# Fitting a nanobody to a nematode LAMTOR4

The site poses a mixed chemical problem. Nonpolar side chains from a short helix and the neighboring strands lie among serines, exposed backbone and charged groups, so a binder has to cover greasy surface while still offering partners to the polar atoms it buries. The target is late endosomal/lysosomal adaptor and MAPK and MTOR activator 4 (LAMTOR4) from Chromadorea, and the binder is a nanobody. All structures here are computed predictions, and all outcomes are calculated from their interfaces rather than measured.

Target sequence: MDSSFAFLSRIPDQTGYMVISDGAVIKSEGDLTNHDTLASSIMKILRIGAPLTSSIGESFESLTIAFSDYFFTISLSGPLTFIVKRKPAATPIETK

Starting nanobody: EVQLVESGGGLVQAGGSLRLSCVASGIGANLDAMAWYRQPPGNERDWVATIADDSTYYADSVKGRFTVSRDNAKNTLYLQMNSLEPEDTATYYCWDIINNIWGQGTLVTVSS

Modelled complex:
């Protein structure tokens, strides 16, 4: 069994994830299993965002895309891109 | 809330070595996917190294000189920096990739 990136399965509210390396999906699980169109779309979003780095003079390492009851986190680290779909519990939690 | 605190920075002569530490604390803290970044004075933040599970990745500019590692018993991430050059002068940050938490940074100055 390929145990690479197994820590992504331990994220408490994740329902699926992908790992992209150098532009190619190298692992996908859960709701995102073989979701090539999502991978392609996210890579396009990241490419469009690249000029923002030049305009602002700063780089970014993460992006969150939120929907009504779930969100994607996209994290960039060297050659790796981590995409995690997260769906928090429906029950409201009061924060302290 | 995960918190990260870097330490070990300082002034060192070219050719010298330093080991940086990044201590993770708080509920949910772990070192499964961590990175080191650095920001040279007046410049953008640059990627240095990534450790994800048992795999390590390095920027070309530091390969063979820097080593990222972790000690899970101490919740501490390390960056061993050898053969330091003046171009390595920067503030070094650790990043918890999944929780998107950054440390405050530790300054490394390499004099020629």
């Amino acid at each position: 069994m390929d145990s690479s990136f197994a820590f992504l399965s331990r994220i408490p509210d994740q329902t699926g994830y992908m790992v992209i390396s150098d532009g190619a999906v190298i692992k996908s699980e859960g709701d995102l299993t073989n979701h090539d169109t999502l991978a392609s779309s996210i890579m396009k979003i990241l490419r469009i965002g690249a000029p923002l780095t030049s305009s602002i003079g700063e780089s970014f390492e993460s992006l969150t895309i939120a929907f009504s009851d779930y969100f994607f986190t996209i994290s960039l680290s060297g050659p790796l891109t981590f995409i995690v779909k997260r769906k928090p519990a429906a029950t409201p939690i009061e924060t302290k | 809330e995960v918190q990260l605190v870097e330490s070990g920075g300082g002034l060192v002569q070219a050719g010298g070595s330093l080991r940086l530490s990044c201590v993770a604390s708080g509920i949910g803290a772990n070192l499964d996917a961590m990175a080191w970044y650095r920001q040279p004075p007046g410049n953008e933040r640059d990627w240095v190294a990534t450790i994800a599970d048992d795999s390590t990745y390095y920027a070309d500019s530091v390969k063979g000189r820097f080593t990222v590692s972790r000690d899970n018993a101490k919740n501490t991430l390390y960056l061993q920096m050898n053969s330091l050059e003046p171009e390595d002068t920067a503030t070094y940050y650790c990043w918890d990739i999944i929780n998107n938490i950054w440390g405050q940074g530790t300054l490394v100055t390499v004099s020629s």

Numbering runs sequentially along each chain and follows no antibody scheme. In the starting model, the nanobody's CDR1 and part of CDR2 face the target's N-terminal region around Phe7. CDR3 lies against the strands bearing target Ser62, Ser75, Ser77 and Phe82, while framework residues reach the loops at target Glu61 and Pro79. Each candidate is made from, and compared with, the best design so far, called the template.

## I98Y

Ile98 in CDR3 rests against the target's Phe7, Leu8 and Ile11. With tyrosine in its place, the candidate ranks worse.

The ring keeps target Ile11 and reaches Pro12 but leaves Phe7 and Leu8, and the backbone hydrogen bond from binder Ile97 to target Ser75 disappears. New CDR2 contacts with target Phe5 do not compensate. A long, flat ring probably fits this patch less well than a compact aliphatic group, and Ile98 stays.

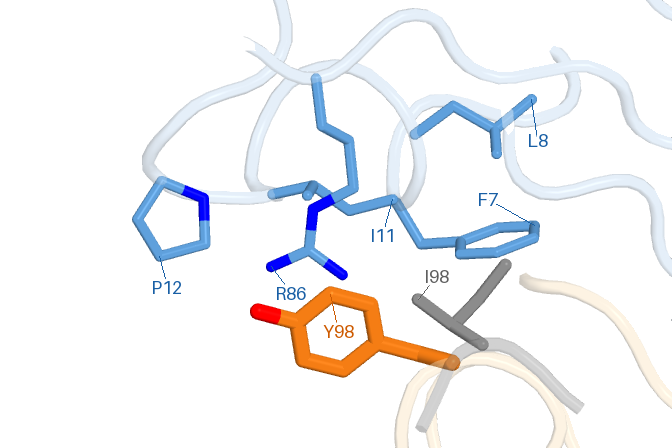
I98Y, with the old side chain in gray, the new one in orange and target Phe7, Leu8, Ile11, Pro12 and Arg86 in blue. Only one of the repeated predictions is pictured each time, with dashes for its possible hydrogen bonds; the text counts only contacts that most of the models share.

## W95Y

Trp95, at the base of CDR3, lies against target Glu61. Exchanging it for tyrosine is predicted to be helpful, and this candidate becomes the template.

Tyr95 still touches Glu61, and binder Asp53 gains packing on target Ser4 and Phe5. Meanwhile, hydrogen bonds from binder Tyr37 and Asp53 to the backbone of target Leu76 and Ala6, respectively, are lost, as is binder Ile98's contact with target Phe7. The smaller ring may let the nanobody settle differently, but the contacts give no clear explanation.

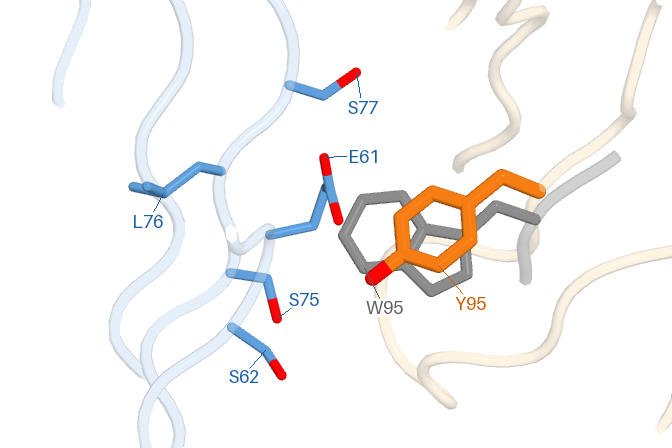
W95Y beside target Glu61, Ser62, Ser75, Leu76 and Ser77.

## T50Q/Y95F

Thr50 in CDR2 touches and hydrogen-bonds to target Ser77, while Tyr95 leans on target Glu61. The calculation favors changing them to glutamine and phenylalanine, so both edits enter the template.

Gln50 retains the Ser77 interactions and also bonds to that residue's backbone, and binder Tyr37 now hydrogen-bonds to Ser77 too. Phe95 keeps the Glu61 contact without a hydroxyl. A longer, flexible amide plausibly satisfies the end of this strand better, although neither edit can be credited separately.

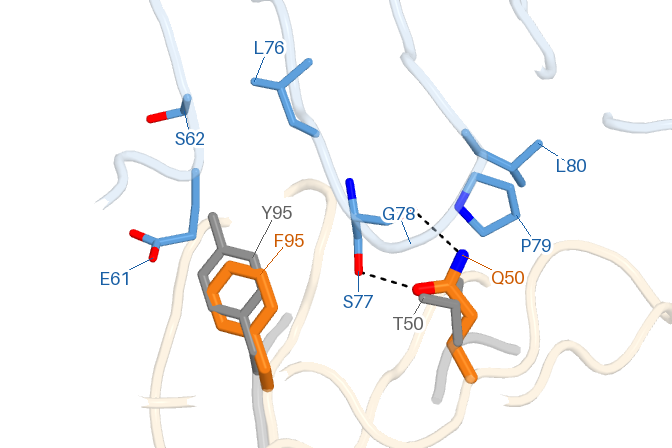
T50Q/Y95F with target Glu61, Ser62 and Leu76 through Leu80.

## Q50Y/Y57R

Here tyrosine replaces Gln50, the partner of target Ser77, and arginine replaces CDR2's Tyr57, which covers target Pro79 and Leu80. The pair ranks far worse.

No reliable binding arrangement emerges, so there are no new contacts to interpret. A ring could crowd Ser77, or a charge could suit the nonpolar patch poorly; this candidate cannot distinguish the two.

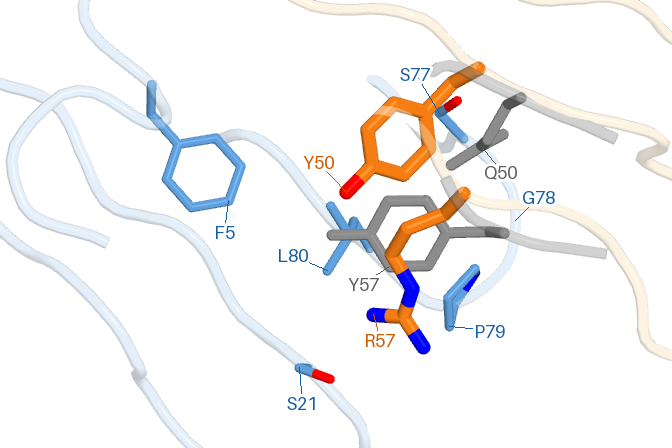
Q50Y/Y57R near target Phe5, Ser21 and Ser77 through Leu80.

## D32W/Q50W

Asp32 in CDR1 touches target Phe7 and forms a salt bridge with target Arg10, and Gln50 bonds to target Ser77. Tryptophan at both positions is strongly disfavored by the calculation.

The complex cannot be modelled with confidence. Indole cannot pair with arginine as a carboxylate does, and it may be too bulky beside Ser77, so either edit could be responsible.

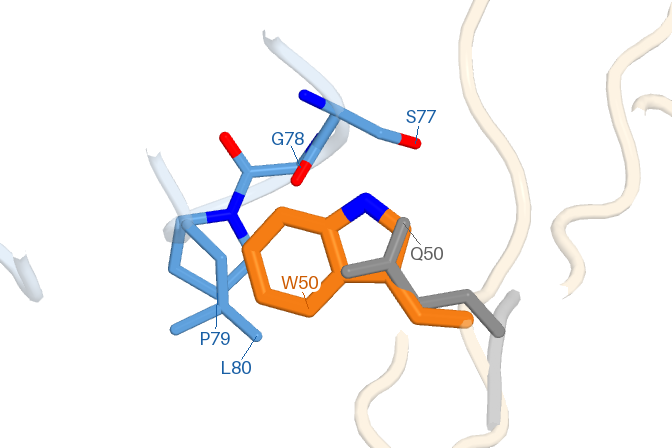
Q50W, laid onto the earlier design's pose, beside target Ser77 through Leu80.

## I97S

Ile97 in CDR3 bonds through its backbone to target Ser75 and sets its side chain against target Ser77 and Phe82. Serine here is predicted to impair binding.

Ser97 hydrogen-bonds to Ser77, but the Ser75 bond and the packing are gone. Binder Gln50 also loses its hold on Ser77's backbone and now touches target Leu80. The isoleucine probably helps position the loop on the strands, something a new polar contact cannot replace.

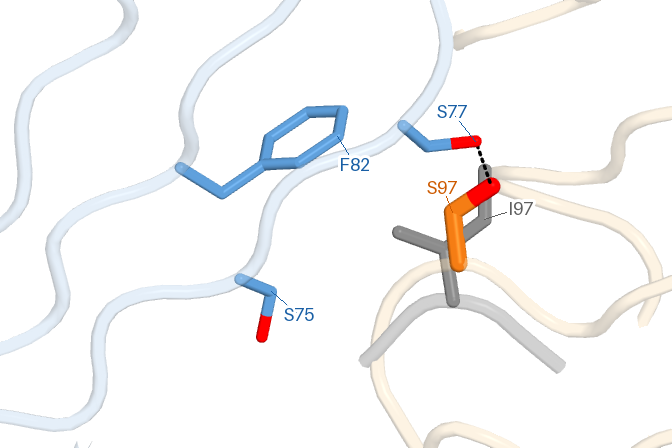
I97S with target Ser75, Ser77 and Phe82.

## D32Y/Y57I

This candidate puts tyrosine at Asp32, next to target Phe7 and Arg10, and isoleucine at Tyr57, over target Pro79 and Leu80. Together the edits are predicted to be very harmful.

Tyr32 still meets Phe7 and Ile57 still meets Pro79 and Leu80, but the salt bridge is absent. Binder Asn100 also loses its bond to target Ser62, and binder Asp53 leaves target Ser4. The missing charge pair is a plausible contributor, though the smaller residue at 57 may share the cost.

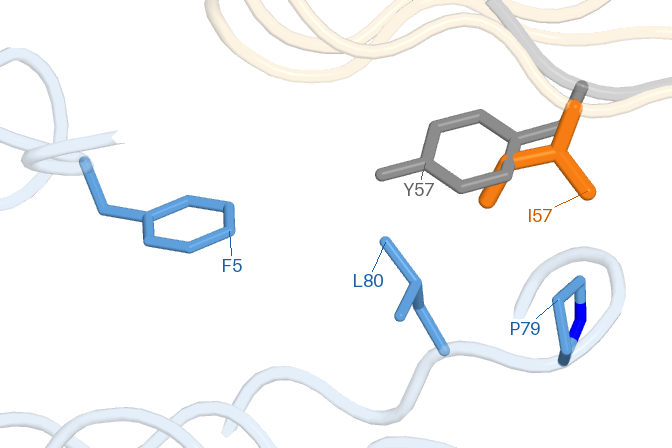
Y57I against target Phe5, Pro79 and Leu80.

## D32N/D53N

Asp32 pairs with target Arg10, while Asp53 in CDR2 lies along target Ser4, Phe5 and Phe7 and bonds to the Phe5 backbone. Converting both to asparagine gives a candidate that ranks worse.

Asn32 keeps Phe7 but has no salt bridge. Asn53 moves its hydrogen bond to the Ser4 backbone and packs only on Phe5. Because the shapes hardly change, charge or hydrogen-bonding pattern likely matters at one or both positions.

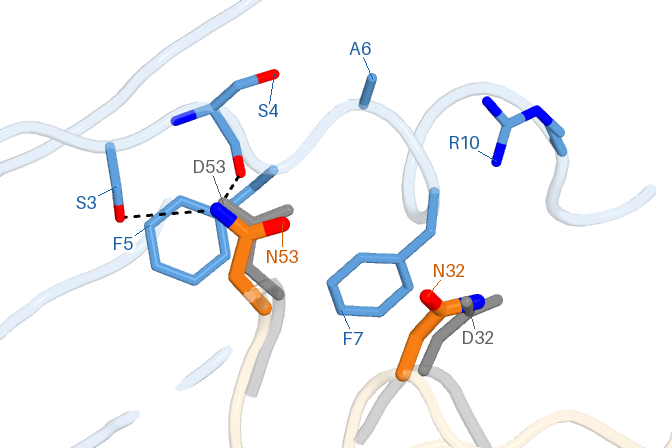
D32N/D53N beside target Ser3 through Phe7 and Arg10.

## Y57V/I97N

Valine takes the place of Tyr57 on target Pro79 and Leu80, and asparagine that of Ile97 on target Ser75, Ser77 and Phe82. The calculation disfavors this combination by a wide margin.

It finds no dependable pose. Reducing nonpolar coverage at two separate patches may be the cause, but the share of each edit is unknown.

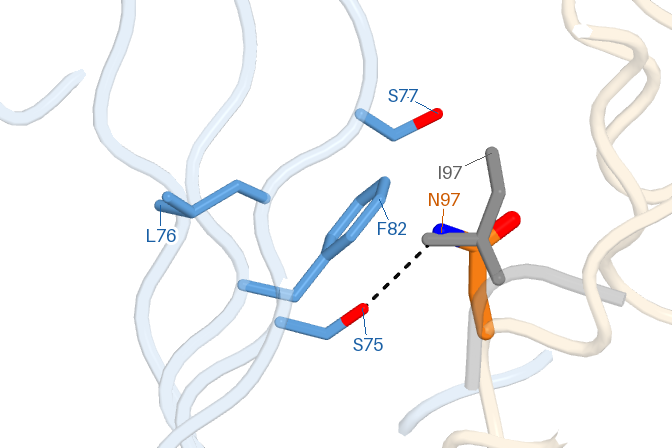
I97N near target Ser75, Leu76, Ser77 and Phe82.

## Y57S

Tyr57, spanning target Pro79 and Leu80, is now changed alone, to serine. The edit is predicted to be harmful.

Ser57 touches Pro79 but no longer reaches Leu80. Aromatic rings stack well on proline, and the broad tyrosine face probably covers this turn better than a short side chain can.

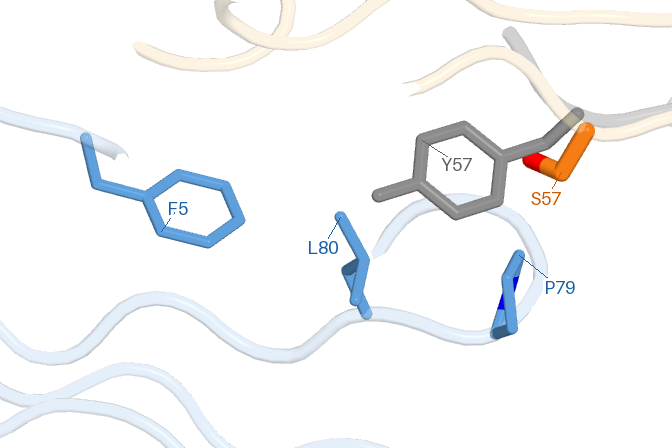
Y57S with target Phe5, Pro79 and Leu80.

## D53V

Asp53 contacts target Ser4, Phe5 and Phe7 and hydrogen-bonds to the backbone there. Valine in its place is predicted to impair binding severely.

No trustworthy complex results. Despite the nearby phenylalanines, this position seems to need a polar group for the exposed backbone, which valine cannot supply.

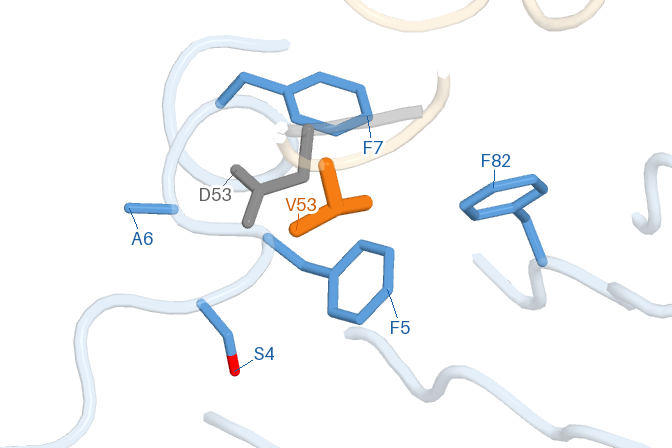
D53V, laid onto the earlier design's pose, near target Ser4 through Phe7 and Phe82.

## Q50Y

Gln50, hydrogen-bonded to target Ser77 and its backbone, becomes tyrosine with no accompanying edit. This candidate ranks far worse.

The modelled pose is again too uncertain to read. Q50Y is therefore enough to account for the Q50Y/Y57R result, leaving arginine's own effect unknown. Since threonine and glutamine both fit here, the ring is probably too large and rigid.

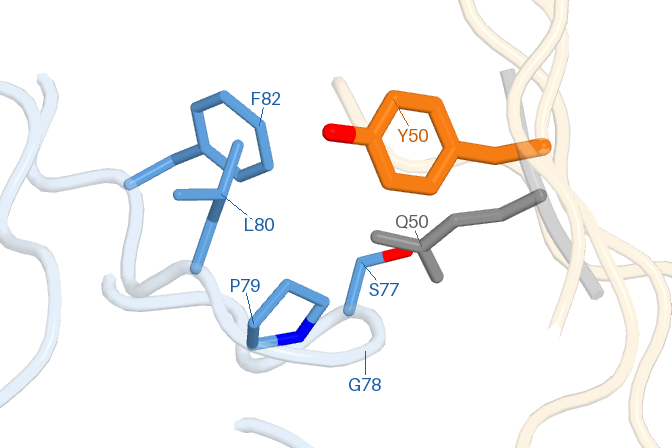
Q50Y beside target Ser77 through Leu80 and Phe82.

## Y57L/I97L

Leucine replaces both Tyr57, on target Pro79 and Leu80, and Ile97, on target Ser75, Ser77 and Phe82. The predicted effect is strongly harmful.

Leu57 keeps its partners, and Leu97 keeps Ser75 and Ser77 but misses Phe82. Binder Gln50 loses its packing and backbone bond at Ser77. Binder Tyr37 trades Ser77 for target Glu61 and the Leu76 backbone, while binder Trp47 picks up a bond to Ser77. Shape appears to matter beyond hydrophobicity, though either edit could drive the rearrangement.

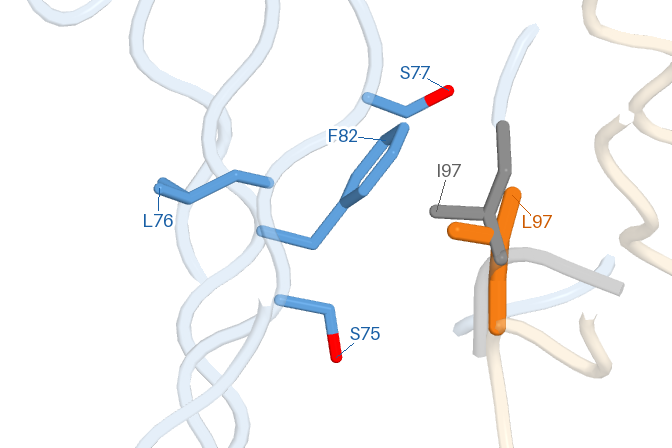
I97L with target Ser75, Leu76, Ser77 and Phe82.

## N100E

Asn100 in CDR3 hydrogen-bonds to target Ser62. The calculation disfavors glutamate at this position.

Glu100 keeps the bond and adds packing on Ser62, so the contacts do not explain the result. One possibility is that the added negative charge is unwelcome near target Glu61.

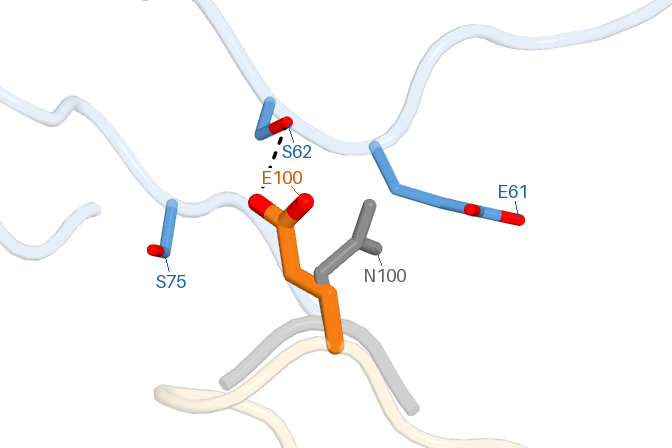
N100E near target Glu61, Ser62 and Ser75.

## N100V

The same Asn100, partner of target Ser62, is changed to valine. It ranks worse than the template.

Val100 only grazes target Glu61 and Ser62 and makes no hydrogen bond, and binder Asp53 slips off target Ser4. Taken with the glutamate result, this suggests a preference for a neutral polar side chain.

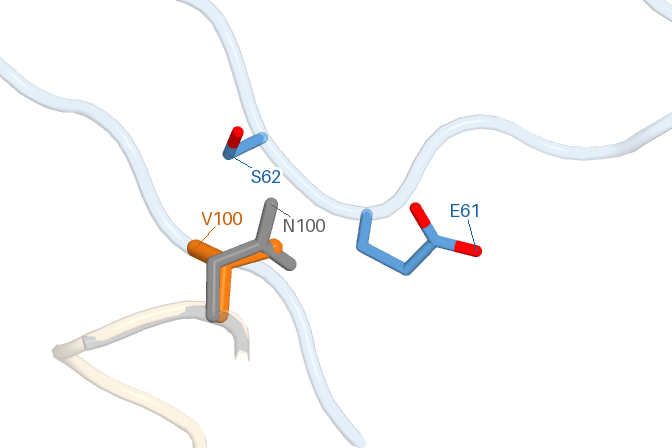
N100V beside target Glu61 and Ser62.

## D32G/I98N

Glycine replaces Asp32, which engages target Phe7 and Arg10, and asparagine replaces Ile98, which in this template sits on target Leu8, Ile11 and Phe82. A large impairment of binding is predicted.

Gly32 scarcely reaches Phe7, and Asn98 merely brushes target Phe7, Leu8, Ser75 and Phe82. The salt bridge and the hydrophobic packing vanish together, and both losses may contribute.

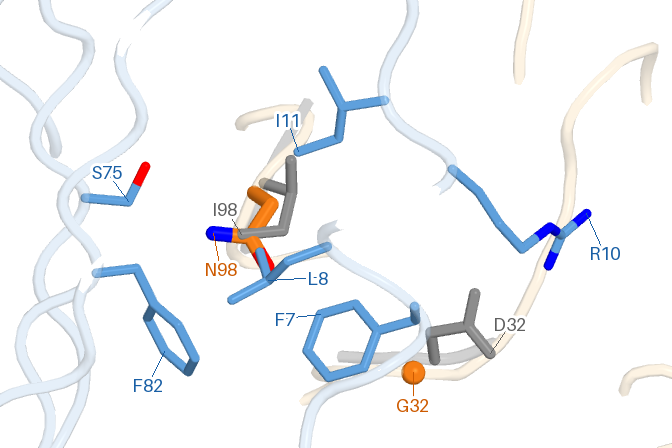
D32G/I98N with target Phe7, Leu8, Arg10, Ile11, Ser75 and Phe82.

## The resulting design

The best design overall is the T50Q/Y95F candidate, which differs from the starting nanobody by T50Q/W95F. It ranks better than the start, and its predicted interface is moderately confident.

Final nanobody: EVQLVESGGGLVQAGGSLRLSCVASGIGANLDAMAWYRQPPGNERDWVAQIADDSTYYADSVKGRFTVSRDNAKNTLYLQMNSLEPEDTATYYCFDIINNIWGQGTLVTVSS

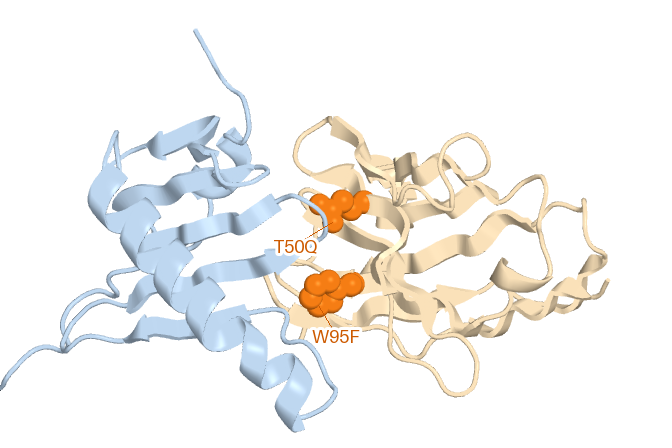
The whole final complex, with the target in pale blue, the binder in pale orange and side chains that differ from the start as orange spheres.

## What this target wants from a binder

At the center of the site, the predictions favor a flexible polar residue at binder position 50, with glutamine bonding to target Ser77 alongside binder Tyr37. Against target Glu61, they favor a ring smaller than tryptophan at position 95, although phenylalanine and Gln50 are supported only as a pair.

For the nonpolar patches, they favor isoleucines at binder positions 97 and 98, covering target Phe82, Leu8 and Ile11, and tyrosine at 57 over target Pro79 and Leu80. Around these, they favor binder Asp53 at the target's N-terminal backbone and neutral Asn100 at target Ser62. Binder Asp32 opposite target Arg10 also looks worth keeping, though it is never changed alone.

The calculations argue against large rings at binder positions 50 and 98, valine at 53 or 100, an acid at 100, and serine at 57 or 97. They also caution against assuming that one hydrophobic side chain can stand in for another on this surface.